A patch of aliphatic side chains bordered by charged and polar groups poses a double problem: a binder must cover the hydrocarbon without stranding the groups around it away from water. The target here, a HEAT repeat domain-containing protein from Nitrospirota, presented such a surface on its helices and an adjoining loop.

The target's sequence was: MKRFQDMETFTDEDVEAAIVRNEPDELHLVPLIVALASSDRSFAETVCIRLVSHLDGKVRGNAVTSLGHLARRFRILDSALVRPVIERALLDPDEYVRASAKSAADEIHQFLHWDIAGHIYG

The starting binder, a nanobody, was: QVQLQESGGGLVQAGGSLRLSCAASGSIDDDANMGWYRQAPGKQREFVAISIEGRPFYAGSVKGRFTISRDNAKNTVYLQMNSLEPEDTAVYYCNVIYDIVEYWGQGTQVTVSA

This is the structural model for those sequences.
Amino acid sequence: MKRFQDMETFTDEDVEAAIVRNEPDELHLVPLIVALASSDRSFAETVCIRLVSHLDGKVRGNAVTSLGHLARRFRILDSALVRPVIERALLDPDEYVRASAKSAADEIHQFLHWDIAGHIYG
Amino acid sequence: QVQLQESGGGLVQAGGSLRLSCAASGSIDDDANMGWYRQAPGKQREFVAISIEGRPFYAGSVKGRFTISRDNAKNTVYLQMNSLEPEDTAVYYCNVIYDIVEYWGQGTQVTVSA
Repeated sequence: MKRFQDMETFTDEDVEAAIVRNEPDELHLVPLIVALASSDRSFAETVCIRLVSHLDGKVRGNAVTSLGHLARRFRILDSALVRPVIERALLDPDEYVRASAKSAADEIHQFLHWDIAGHIYG
Repeated sequence: QVQLQESGGGLVQAGGSLRLSCAASGSIDDDANMGWYRQAPGKQREFVAISIEGRPFYAGSVKGRFTISRDNAKNTVYLQMNSLEPEDTAVYYCNVIYDIVEYWGQGTQVTVSA
């Protein structure tokens, strides 16, 4: 029960441990927290990229959405790594992941000015 | 559009407490992620706390001293700050992310004297 638990800080080690535990009910929060709270873009981007291929659709989708958050916050991403991920996610069999990809593509277009193949803006 | 109004800042002695409030107005619901950042003079704005899907997360420097909470009926997020120290002196900014759009308040000054 977490009602009295102050929220956890996270270190790189805490994030790695959560990935190793691989429990979707907690793991799906990890990319969101890292993308919204971390001051280290490279670390946060790496965590999201590691999770975009996860078997669980919510983990995968939240990782994809989080790349959009990073685009908004930092105004820079690694195009070679991120662009193919978003393009693939737009075609994901999971509806949640496809919705996440549309959101991320919109943010990436707005803040980085990339055009993601297969996405209609506006 | 979403508009944010922070309140609750002020001057307090070290060891004291303050409670910040941020009321959001406009088209917003309980799916919003709401949180707090701070900026001391001459420093970069830094993360303090955020509520994501109803779960609170904190910067290490404030864990155990600060508590974030939320009143969805009022679209208001709170930051309870206990055991304040001079290093907590900063302008505190409310941050809301809703429907992929990020909003910031104008900030409220917190000053902690020795």

Residues are numbered sequentially along each chain, not by an antibody convention. Nothing was measured in a laboratory; structures and outcomes alike were computed. Each step altered the incumbent, the best design up to that point, and was judged against it.

In step 1 the binder received the replacement F57A, and the predicted outcome was a decline in binding. Phe57, in its CDR2 loop, had rested against the target's Ile33. The variant could not be placed reliably, but alanine presumably left that hydrophobic surface uncovered.

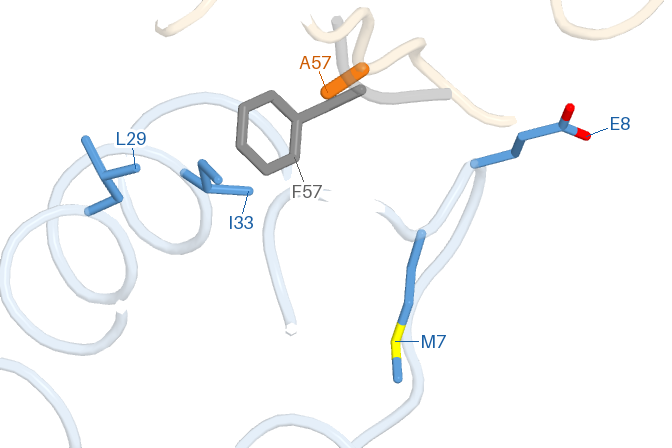
F57A beside the target's Leu29 and Ile33, with the old side chain gray, the new one orange and target residues blue. The close-ups each come from a single predicted structure, whose polar contacts are dashed; the text follows the consensus of the predictions, so the two can differ.

Carrying N33G in CDR1 with I50L and I52V in CDR2, the binder of step 2 formed a weaker modelled interaction than the incumbent. Its Asn33 and Ile50 had only grazed the target's Leu36, whereas Ile52 had lain against the target's Ile33 and Leu36. No dependable arrangement emerged, and the loss could not be assigned to one replacement.

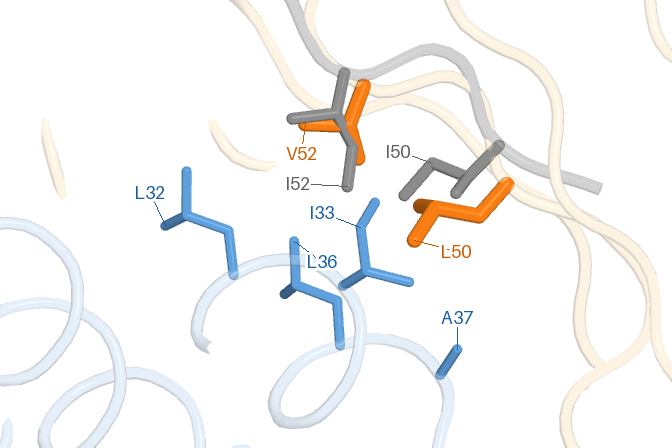
I52V and I50L near the target's Ile33 and Leu36.

In step 3, F57R appeared to leave predicted affinity lower. The resulting geometry was uncertain, though a flexible, charged arginine was probably a poor substitute for a ring beside the target's Ile33.

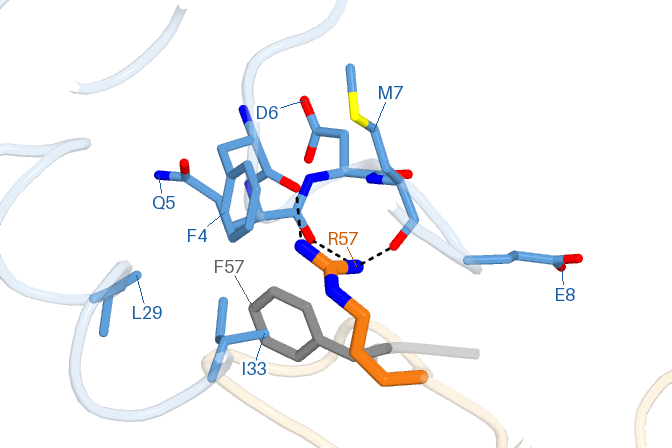
F57R near the target's Glu8 and Ile33.

The computed effect of F57V, in step 4, was weaker binding, again without a trustworthy structure. Valine preserved the hydrocarbon character but may have been too short to reach the target's Ile33.

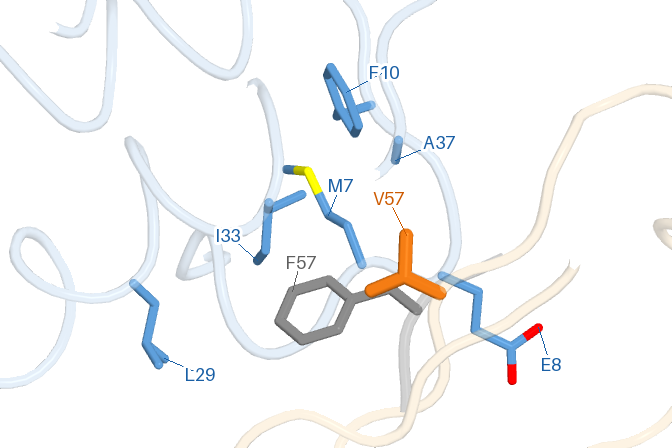
F57V near the target's Leu29 and Ile33.

With I100G, the binder of step 5 was predicted to grip the target less well. Ile100, in CDR3, had leaned on the target's Glu107. The variant's placement was unresolved; glycine removed the side chain and may also have loosened the loop.

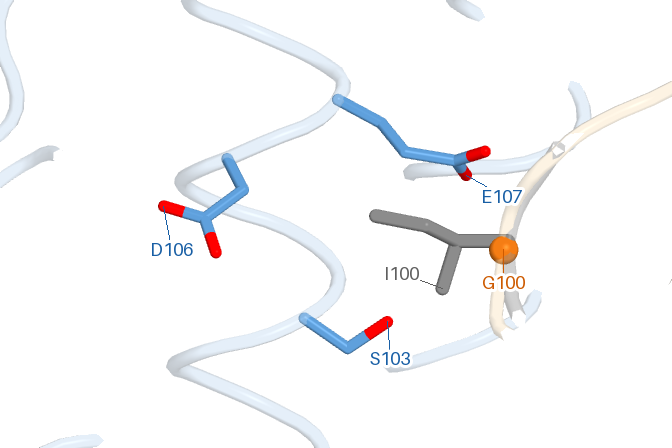
I100G laid onto the earlier design's pose, near the target's Ser103 and Glu107.

Carrying F57I, the binder of step 6 was expected to attach less firmly. It too lacked a reliable fit. Since even a sizeable aliphatic group did not stand in for phenylalanine, the ring's breadth and flatness seemed to matter against the target's Ile33.

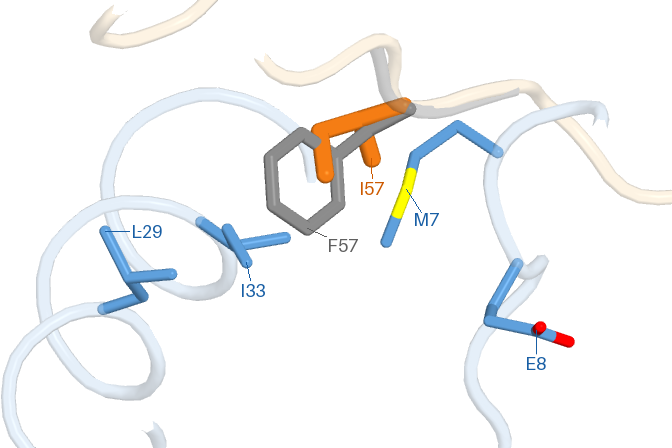
F57I laid onto the earlier design's pose, near the target's Leu29 and Ile33.

Step 7 introduced I52S, and predicted binding declined. No clear binding mode resulted. A small hydroxyl-bearing side chain was presumably ill suited to covering the target's Ile33 and Leu36, as isoleucine had done.

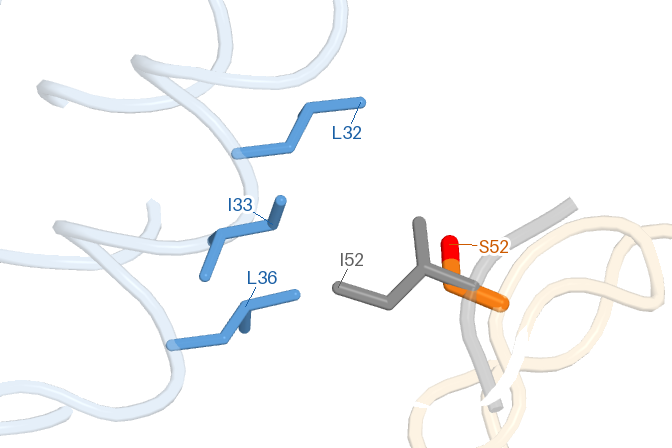
I52S laid onto the earlier design's pose, near the target's Ile33 and Leu36.

With R55H in CDR2, the binder of step 8 formed a far stronger modelled interaction, and it became the incumbent. Arg55 had lain against the target's Leu29; histidine met Gln5 instead. Elsewhere the binder's Phe57 gained contact with the target's Gln5 and Glu8, and its Ile100 with Ser103. The compact ring may have let the binder settle closer to the target's N-terminal segment.

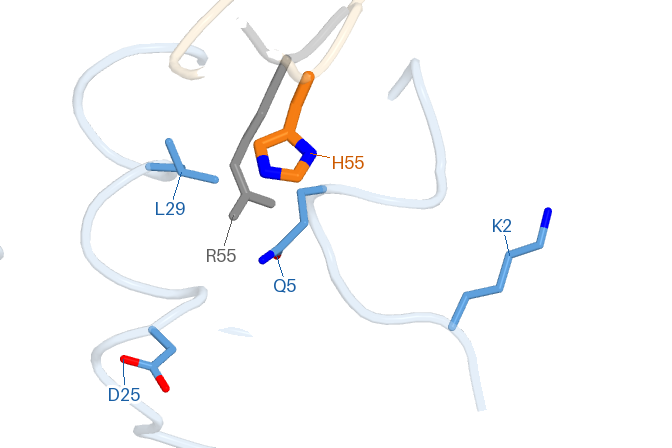
R55H near the target's Gln5 and Leu29.

In step 9, F57S, Y58N and I97L together left predicted affinity much lower. In the incumbent, Phe57 had touched the target's Phe4, Gln5, Glu8 and Ile33. Tyr58 had rested on Glu8 and made backbone hydrogen bonds to it and Thr9, while Ile97, in CDR3, had met Leu36. The variant had no reliable pose. Losing both aromatic rings was a plausible cause, though not an isolated one.

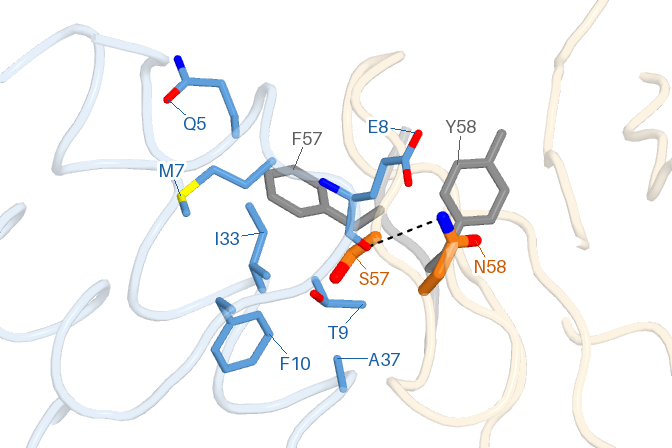
F57S and Y58N near the target's Glu8, Thr9 and Ile33.

The computed effect of I50V, H55G and F57T, in step 10, was much weaker binding. Ile50 had only brushed the target's Ile33 and Leu36, but His55 and Phe57 had both engaged Gln5. All three side chains shrank, probably leaving too little to fill the interface, although no credible structure confirmed this.

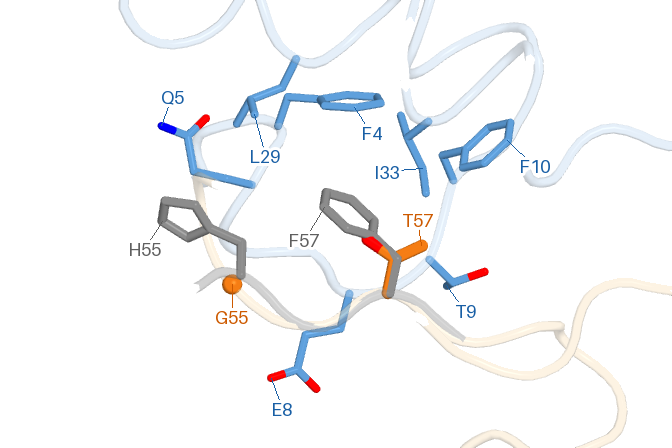
F57T and H55G laid onto the earlier design's pose, near the target's Gln5 and Ile33.

With H55S, F57I and Y58H, the binder of step 11 was predicted to grip far less well. The three original residues had lined the target's stretch from Phe4 to Thr9, and their successors could not be positioned with confidence. F57I had already been unfavorable alone, but each replacement's share here was unknown.

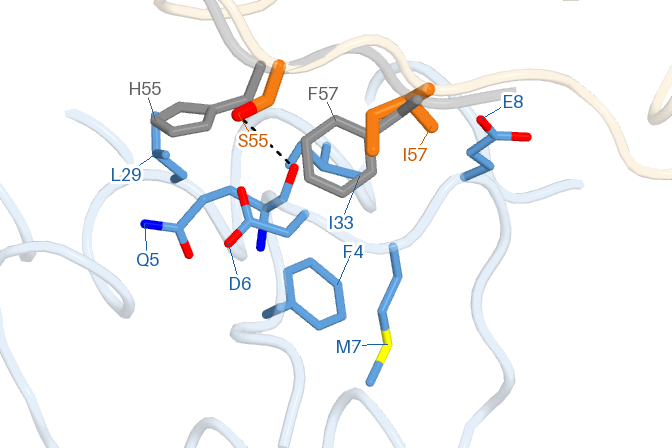
F57I and H55S near the target's Gln5, Glu8 and Ile33.

Carrying H55L, the binder of step 12 was expected to attach less firmly. Leucine touched the target's Gln5 just as histidine had, so the contacts alone did not explain the loss. A flat, polar ring may simply have suited the glutamine amide better.

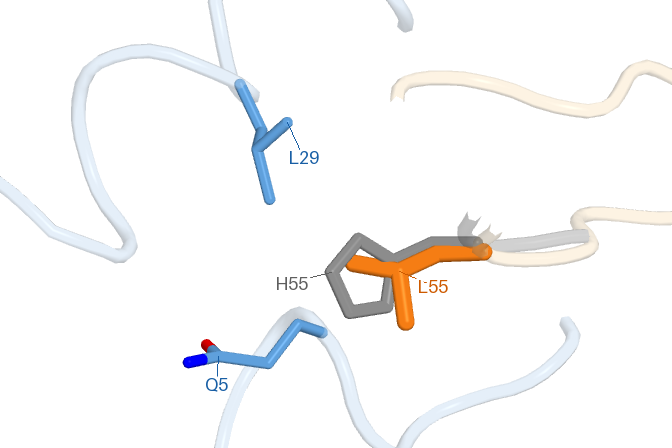
H55L near the target's Gln5 and Leu29.

Step 13 introduced I100M; predicted binding improved, and the replacement was kept. Ile100 had touched the target's Ser103, whereas methionine lay along Tyr96, Ala99 and Ser100. Its longer, unbranched chain apparently reached helical surface that isoleucine could not.

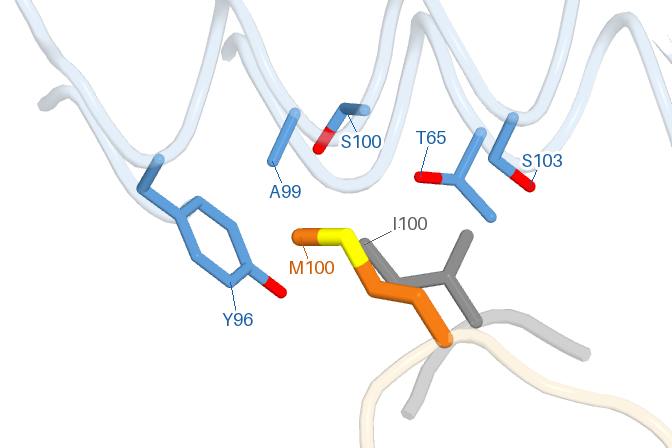
I100M near the target's Tyr96, Ala99, Ser100 and Ser103.

Carrying E102R in CDR3, the binder of step 14 formed a far weaker modelled interaction than the incumbent. Glu102 had made a salt bridge with the target's Arg72, despite lying near the like-charged Glu107. Arginine hydrogen-bonded to the target's His69, and the binder's Trp104 gained contact with Arg72. These additions apparently could not offset exchanging an ion pair for two neighboring positive charges.

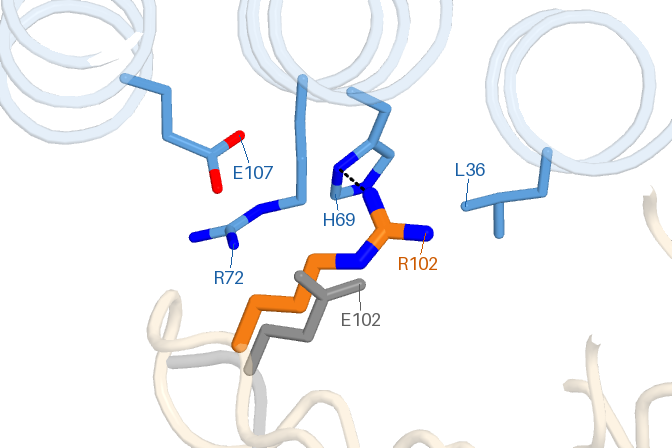
E102R near the target's His69, Arg72 and Glu107.

In step 15, N33I, P56N and I97L together left predicted affinity higher, and all three passed into the incumbent. The binder's Asn33 had lacked a steady partner, but isoleucine there met the target's Leu36. Leu97 kept the contact with Leu36 and added His69, while Asn56, in CDR2, only skimmed Glu8, on which proline had rested.

Elsewhere, the binder's Ile52 reached the target's Leu32, His55 hydrogen-bonded to Asp6, and Phe57 reached Phe10; its Glu53 lost a salt bridge to the target's Lys58. Fuller burial of Leu36 was a reasonable explanation, but no single replacement could be credited.

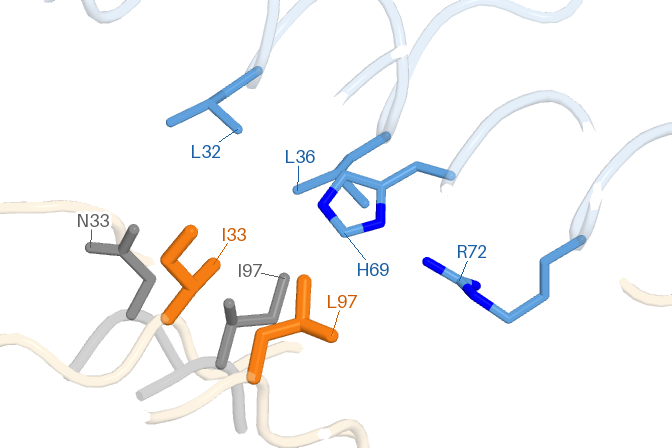
I97L and N33I near the target's Leu36 and His69.

The computed effect of E102R on this new incumbent, in step 16, was weaker binding. Arginine again traded the salt bridge with the target's Arg72 for a hydrogen bond to His69 and an encounter of like charges. The binder's Glu53 also lost its hydrogen bond to the target's His28, and Leu97 left Leu36. Charge complementarity thus seemed important in both backgrounds.

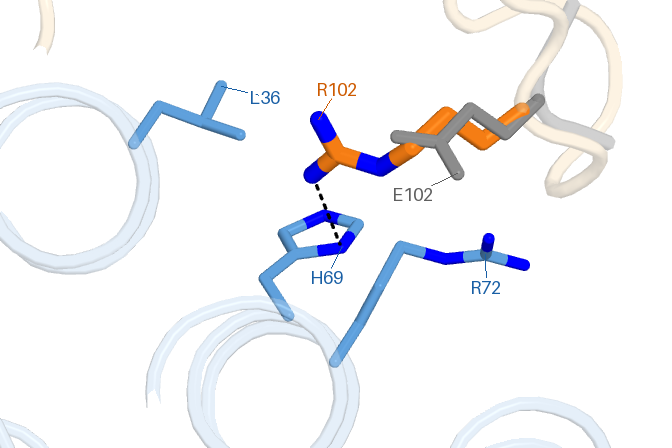
E102R near the target's Leu36, His69 and Arg72.

With I33L, the binder of step 17 was predicted to grip far less well. Both isomers touched the target's Leu36, and the binder's Glu53 even regained its salt bridge with the target's Lys58. The contacts did not account for so large a loss; isoleucine's branching near the backbone may have shaped CDR1 more favorably.

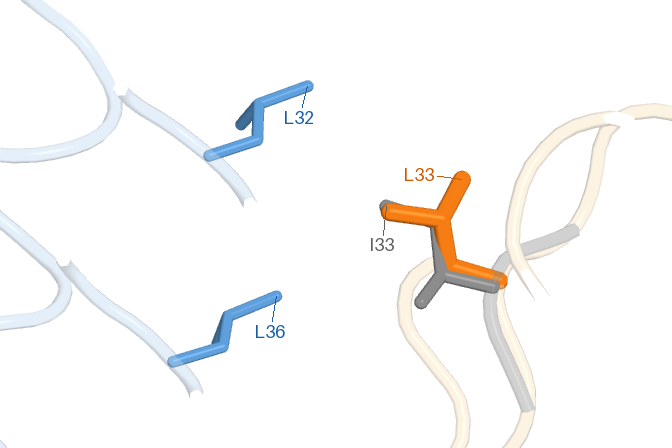
I33L near the target's Leu32 and Leu36.

Carrying E53H in CDR2, the binder of step 18 was expected to attach less firmly. Glutamate had hydrogen-bonded to the target's His28 and lain against Leu29. Histidine lost the bond and scarcely reached the leucine, which probably accounted for the decline.

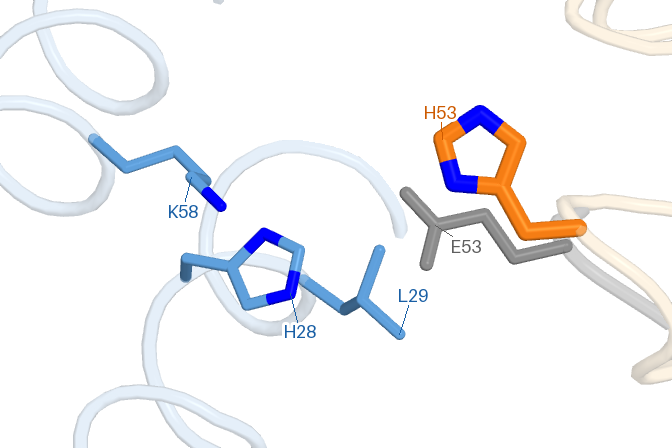
E53H near the target's His28, Leu29 and Lys58.

The best design overall was therefore that of step 15, carrying N33I, R55H, P56N, I97L and I100M. Its interface was modelled with confidence, and its predicted binding was far better than that of the start.

Its sequence was: QVQLQESGGGLVQAGGSLRLSCAASGSIDDDAIMGWYRQAPGKQREFVAISIEGHNFYAGSVKGRFTISRDNAKNTVYLQMNSLEPEDTAVYYCNVLYDMVEYWGQGTQVTVSA

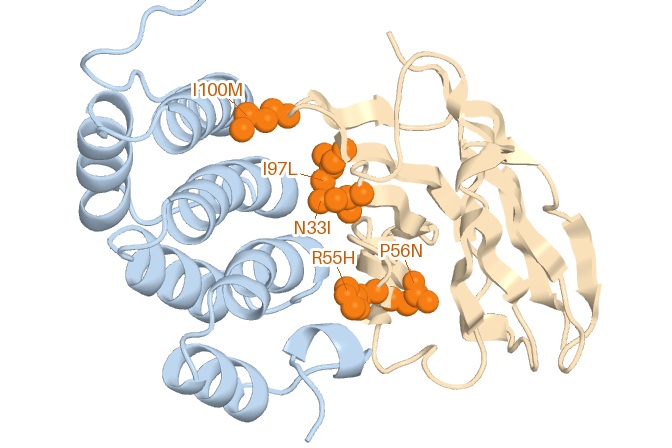
The whole final complex, with the target pale blue, the binder pale orange and side chains differing from the start as orange spheres.

The predictions favored a close-fitting hydrophobic center. The binder's Ile33 and Leu97 covered the target's Leu36, while its Ile50, Ile52 and Phe57 covered the target's Ile33. Phe57, which also spanned the N-terminal segment, was preferred to every substitute tried. The framework supplied untested support: Tyr37 hydrogen-bonded to the backbone of the target's Leu36, Phe47 met Ala37, and Lys63 paired with Glu8.

At the rim, the predictions favored a compact polar ring, His55, against the target's Gln5 and Asp6, and a long nonpolar chain, Met100, beside its Tyr96 and Ala99. They also favored carboxylates, Glu53 and Glu102, facing the target's His28 and Arg72, in a complex where the binder's Tyr58 paired backbone to backbone with Glu8. They argued against small or polar side chains at binder positions 52 and 57, glycine at 100, leucine at 33 or 55, histidine at 53, and a positive charge opposite the target's Arg72.